Shaping a minibinder for dynein light chain

An exposed β-strand edge offers backbone groups that need hydrogen-bond partners, and a binder must reach them while fitting its side chains to whatever lies alongside. On the dynein light chain of Hepatospora eriocheir, that edge is flanked by a helix whose surface runs from nonpolar to charged.

Target sequence: MGEVKKIKFKSKNVKKILLDFVLEIFANFKEESLPERVNIIKDKLDEKFDGGWNVWCGKHITGVCTYITRTFIEFEHDEVFYTIYQTYTPK

Starting binder, 63 residues: GKLTIEKDKYTSELYLDGEVIFEAVYDKDKGVIGMPPFKPLTKEARKISKELRKEFVKSIDSQ

Folding the sequences together gives this model.
């Protein structure tokens, strides 16, 4: 039995449906490798929410980005930081 | 189109007819993984990109 780690959220202005979807995916796949977690989150977001999604994780991530309003999700789990946002919508 | 794939510690990019249809970043030293598509993809390009994302994951996980 391993130590239980909590998800620490930093997102303030994000659509609840997006946040809930991402958290559900993460909960279901948090036992996979980090590259696989990133791939799965990316794949399911692109499938359900119009594509154009950026998914990143790492121990140390800094940057500046522009994104579609209310699509920026940031959280930490087990000292790994996740940054997820949408840059484009398919037309 | 032209296919360019790099499996170093920074980026993997795939081009089809001058458009980037696959992009992935791995930086082992900084512990960073990212999968940014910056442009919408056609249905065909999305299928290819998805397959390459799986291969990218395998390459990292096998190290």
């Amino acid at each position: 039995m391993g130590e239980v780690k909590k998800i620490k959220f930093k997102s303030k202005n994000v659509k609840k449906i997006l946040l809930d979807f991402v958290l559900e995916i993460f909960a279901n796949f948090k036992e996979e490798s980090l590259p696989e977690r990133v791939n799965i989150i990316k794949d399911k977001l692109d499938e359900k929410f119009d594509g154009g999604w950026n998914v990143w994780c790492g121990k140390h991530i800094t940057g500046v980005c522009t994104y579609i309003t209310r699509t920026f999700i940031e959280f930490e789990h087990d000292e790994v930081f996740y940054t997820i946002y949408q840059t484009y919508t398919p037309k | 189109g032209k296919l360019t794939i790099e499996k170093d510690k920074y980026t993997s990019e795939l081009y089809l007819d001058g458009e980037v249809i696959f992009e992935a970043v791995y930086d082992k030293d900084k512990g960073v993984i990212g999968m940014p598509p910056f442009k919408p993809l056609t249905k065909e390009a999305r299928k290819i990109s998805k397959e390459l994302r799986k291969e990218f994951v395998k390459s990292i996980d096998s190290q």

All structures and outcomes here are computed, and no experiment supports the statements about binding.

Initially, the binder's fourth strand pairs with the target's, I33 bonding to the backbone of C57 and M35 to that of V55. Binder residues V25, V32 and P36 lie against target W56, and the binder's helix meets the target's helix. Each mutant is compared with the template, the best design so far. Mutations always refer to the binder.

The first mutant combines G34→P and D61→N, and the predicted effect is negative. G34, in the pairing strand, grazes target V55 and W56, while D61, in the helix, hydrogen-bonds to target S33. The mutant has no reliable pose, so its contacts are unknown. Proline lacks a backbone NH and may distort the strand, though losing the charge at 61 could also matter.

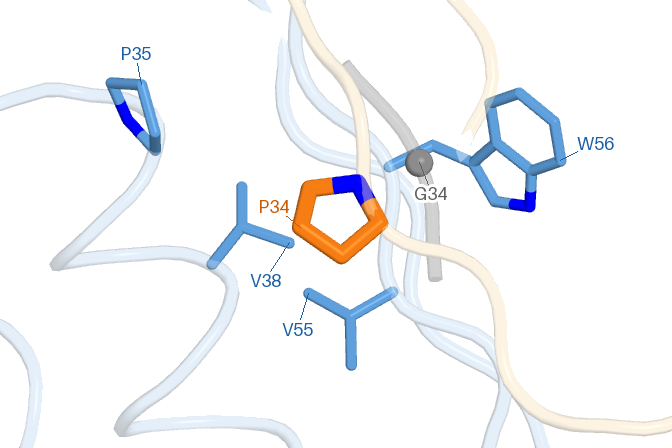
G34→P, overlaid on the template's pose near target P35, V38, V55 and W56, with the old side chain gray, the new one orange and target residues blue. Each close-up shows one of several predicted models, with close polar atoms joined by dashes; the text counts only contacts that most of the models share.

With R53→Y and V57→Y in the helix, the modelled interaction gets weaker. R53 hydrogen-bonds to target N39 and forms a salt bridge with D43, and V57 nestles against target P35, E36 and N39. No dependable pose emerges. Tyrosine cannot make the salt bridge, and two rings may crowd the helices apart.

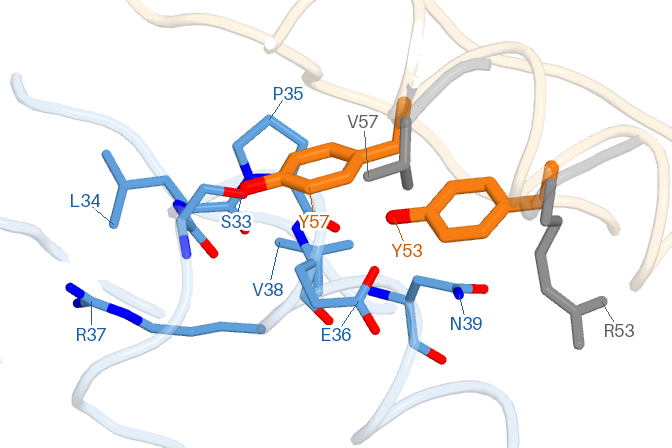
R53→Y and V57→Y, overlaid on the template's pose beside target S33 through N39.

Pairing M35→F with I60→M is predicted to diminish binding. Binder M35 rests on target V38, N39 and K42, and I60 on target P35. The mutant's placement is uncertain, but a rigid ring may fit poorly where methionine can bend.

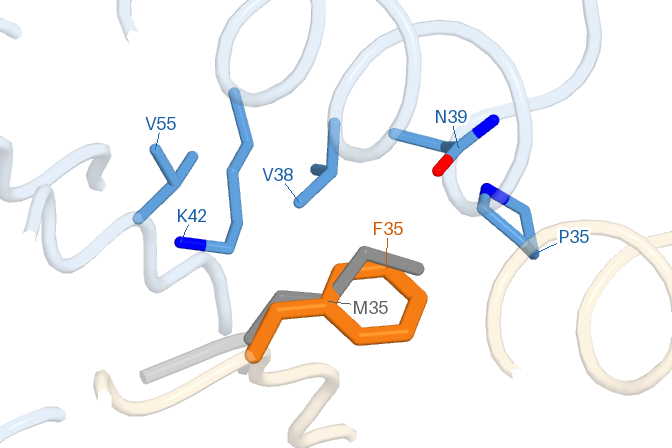
M35→F with target P35, V38, N39, K42 and V55.

For I33→V with V57→M, the predicted effect is negative. I33 fills a nonpolar patch formed by target L34, P35, V38 and C57. Valine may underfill it, or methionine may be too long at 57; lacking a trustworthy pose, neither idea can be checked.

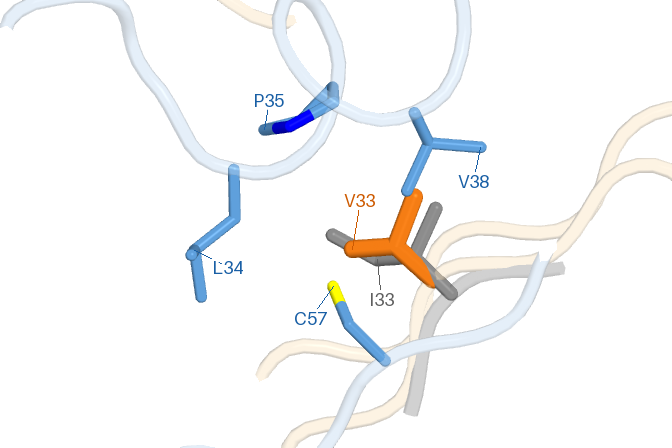
I33→V with target L34, P35, V38 and C57.

F38→S together with S49→E is predicted to boost binding. Loop position 38 hydrogen-bonds to target Y88 through its backbone both before and after, so the ring appears dispensable. Helix position 49, previously without a steady contact, now puts a negative charge near target D46. Binder R53 also settles against target D43 as K50 stops packing there. These contacts do not clearly explain the gain. Both mutations enter the template.

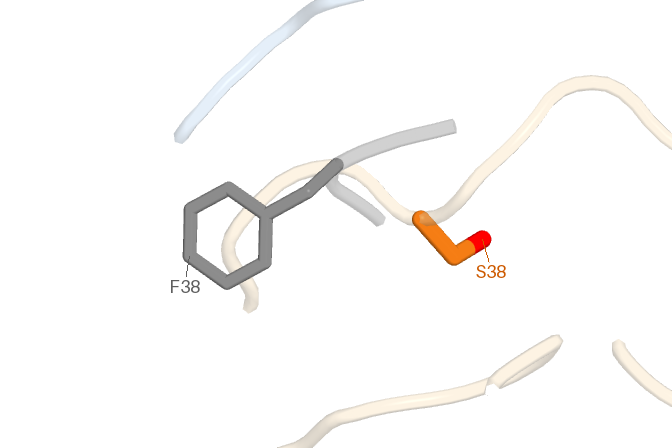
F38→S, with the previous binder overlaid on the new pose and no target residue near enough to draw.

With the loop mutations K30→S and P37→V, the modelled interaction gets stronger. S30 brushes target K59, where lysine made no lasting contact. In this template P37 lies against target G52, W53, N54 and Y88. Valine keeps G52 and Y88 and adds backbone hydrogen bonds to target N54 and T87, while binder S38 loses its bond to Y88. Valine has the backbone NH that proline lacks, which plausibly helps. Both mutations are carried forward.

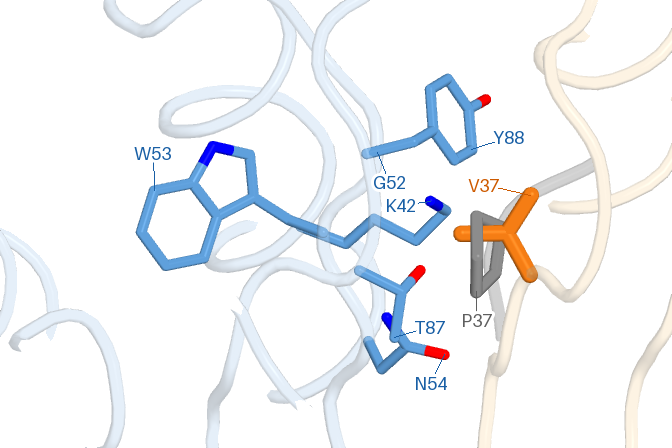
P37→V with target K42, G52, W53, N54, T87 and Y88.

I33→Y plus G34→A is predicted to diminish binding sharply. No credible pose is found. Tyrosine may overfill the patch around target V38, and even a methyl group at 34 could crowd the pairing near V55 and W56.

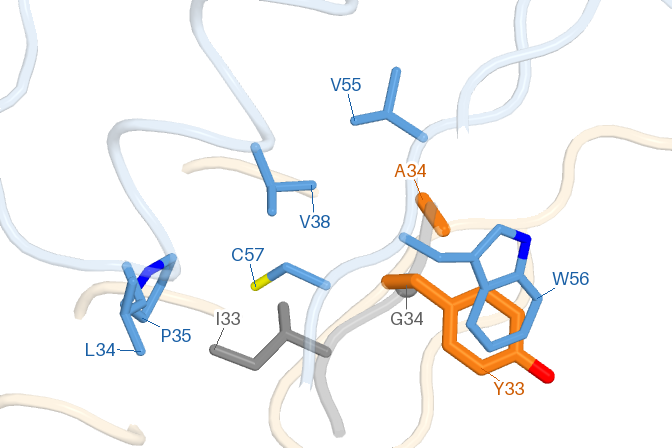
I33→Y and G34→A, overlaid on the template's pose near target L34, P35, V38, V55, W56 and C57.

For D17→N with V37→P, the predicted effect is strongly negative. Loop position 17 has no steady target contact in either form. Proline recovers its old packing, and binder S38 its bond to target Y88, but the backbone bonds to target N54 and T87 vanish, as does binder P40's contact with Y88. This supports the inference that those backbone bonds matter, although D17→N could act through the fold.

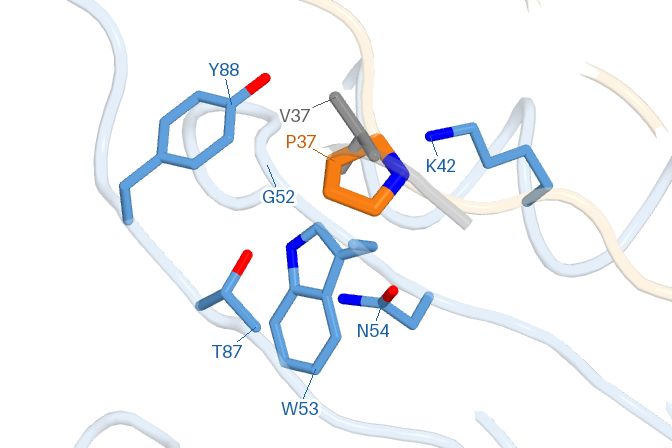
V37→P with target K42, G52, W53, N54, T87 and Y88.

The modelled interaction gets weaker with K54→P and I60→L. K54 only skims target N39 and I60 rests on target P35, and neither replacement holds a contact. Binder R53 loses its hydrogen bonds to N39, and new packing by binder F22 and Y26 apparently fails to compensate. Proline probably disturbs the helix, so leucine's own effect is unclear.

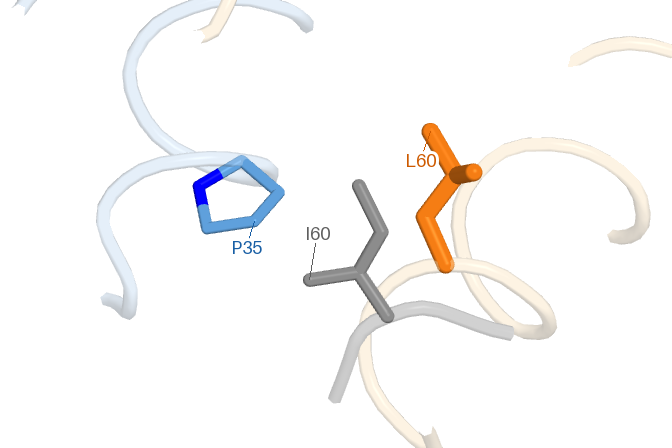
I60→L beside target P35.

G31→R with G34→N has a strongly negative predicted effect. Both glycines sit in the pairing strand, G31 lightly touching target C57 and G58. The mutant cannot be placed with confidence. Asparagine may lack room at 34, and arginine may be repelled by the nearby target K59.

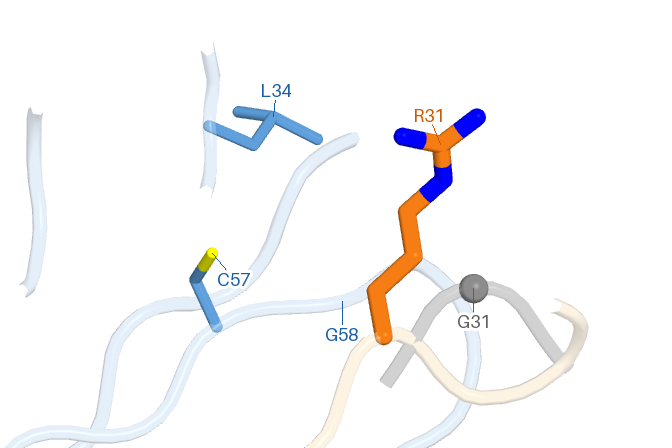
G31→R with target L34, C57 and G58.

P36→Y and R53→Q leave predicted binding about the same. Tyrosine retains the loop's contact with target W56 and adds N54. Glutamine trades the salt bridge with target D43 for a hydrogen bond, still bonds to N39 and removes a positive charge beside target K42, which now pairs with binder E49. Gains and losses may cancel, and the template stays.

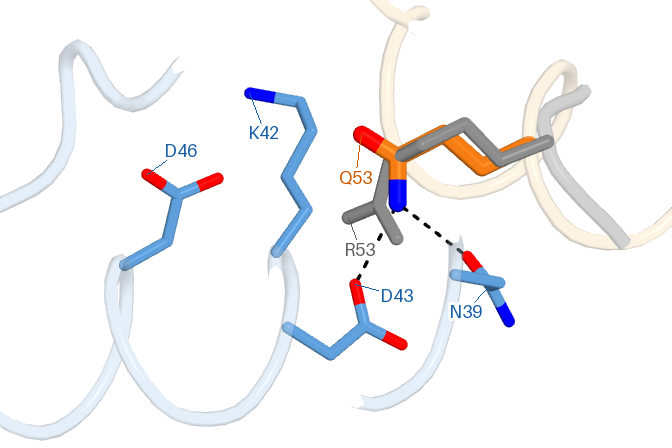
R53→Q with target N39, K42, D43 and D46.

With G31→A and V57→Q, the modelled interaction gets much weaker. There is no reliable pose to inspect. Alanine may restrict the strand's start, or the longer, polar glutamine may spoil valine's fit against target P35, E36 and N39.

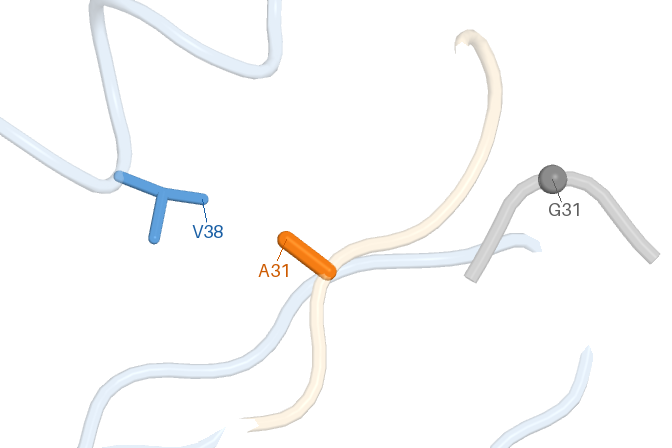
G31→A, overlaid on the template's pose, with target V38.

Combining I33→V and V57→N is predicted to diminish binding greatly. The pose is again unresolved. Both original residues touch target P35, so shortening one and making the other polar plausibly erodes a shared nonpolar contact.

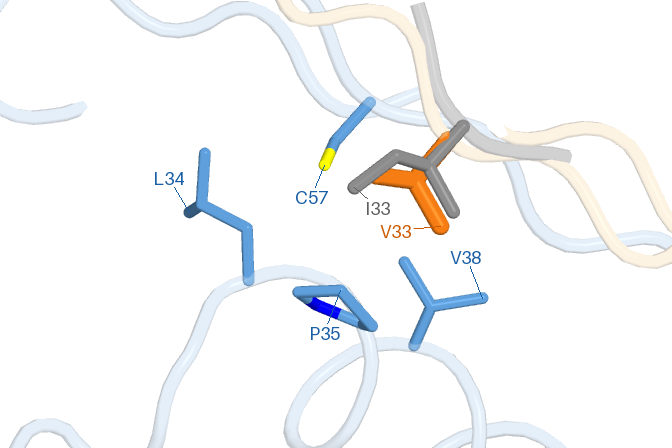
I33→V alongside target L34, P35, V38 and C57.

For G31→D with R46→H, the predicted effect is positive. D31 keeps the light contacts with target C57 and G58 and reaches K59, whose charge may attract it. Position 31 can therefore accept a side chain. In the helix, H46 still grazes target D46 but no longer G51. Binder E49 gains a salt bridge with target K42 and binder F22 packs there too, while binder K50 loses its bridge to D43. This mutant becomes the template.

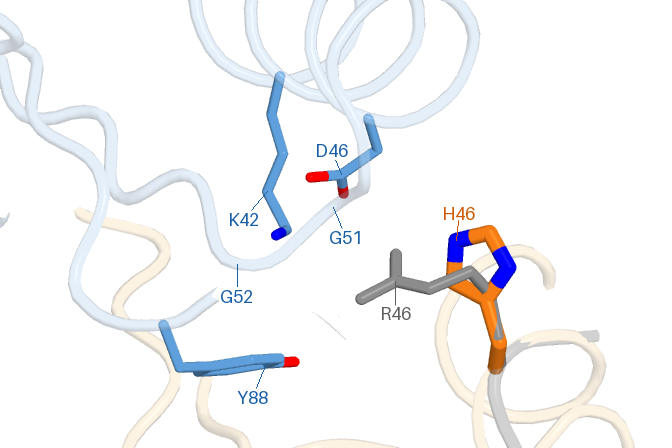
R46→H with target K42, D46, G51, G52 and Y88.

E23→R with H46→R produces essentially no change in the modelled interaction. Strand position 23 makes no steady target contact either way. The restored arginine lies against target D46 and hydrogen-bonds to its backbone, while binder I33 loses its packing on C57. This hints that D31 mattered more than histidine in the previous gain, though neither is tested alone. The template is retained.

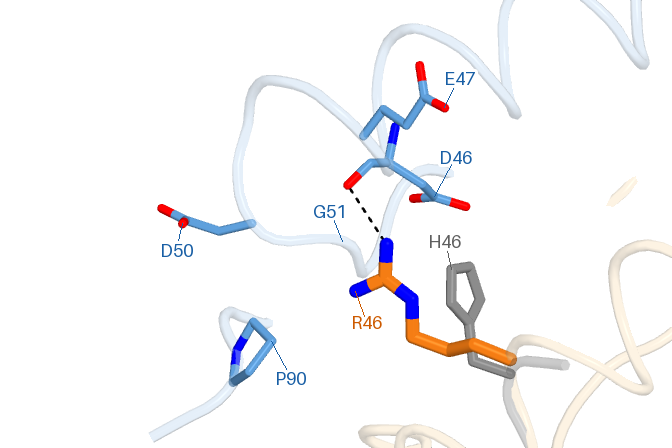
H46→R with target D46, E47, D50, G51 and P90.

M35→R plus P36→V is predicted to diminish binding severely. No convincing pose results. Arginine would bring positive charge to the spot where methionine covers target V38 and K42, and valine may alter the loop's fit against W56.

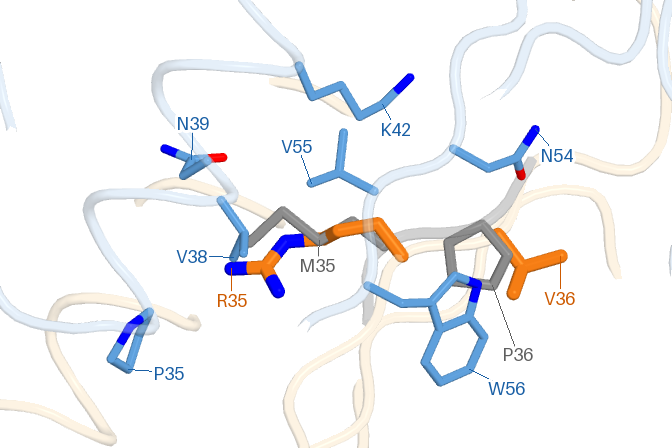
M35→R and P36→V with target P35, V38, N39, K42, N54, V55 and W56.

The best design overall carries K30→S, G31→D, P37→V, F38→S, R46→H and S49→E. Its modelled interface is confident, and its predicted binding is far stronger than the starting binder's.

Final sequence: GKLTIEKDKYTSELYLDGEVIFEAVYDKDSDVIGMPVSKPLTKEAHKIEKELRKEFVKSIDSQ

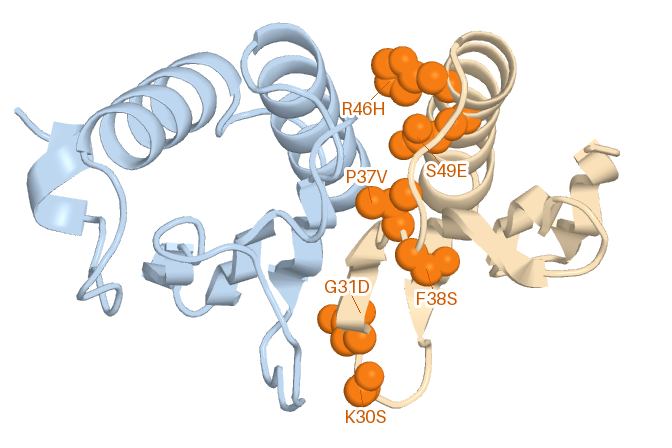
The whole final complex, with the target pale blue, the binder pale orange and side chains that differ from the start as orange spheres.

Because the mutations come in pairs, lessons about single positions remain inferences. The predictions favor a binder strand that pairs with target V55 and C57, with medium-sized nonpolar side chains at I33 and M35 and glycine between them. Binder V25, V32 and P36 cover target W56, while the compact aliphatic V57 and I60 cover target P35. In the loop, they favor a residue such as valine at 37, whose backbone can bond to target N54 and T87.

Around this core, the predictions favor complementary polar groups: an acid at 31 near target K59, another at 49 for target K42, and arginine or possibly glutamine at 53 for target N39 and D43. Positions 36 and 46 appear more tolerant. They disfavor proline at 34, 37 or 54, rings at 33 or 35, positive charge at 35, a shorter side chain at 33, and bulky or polar replacements for V57.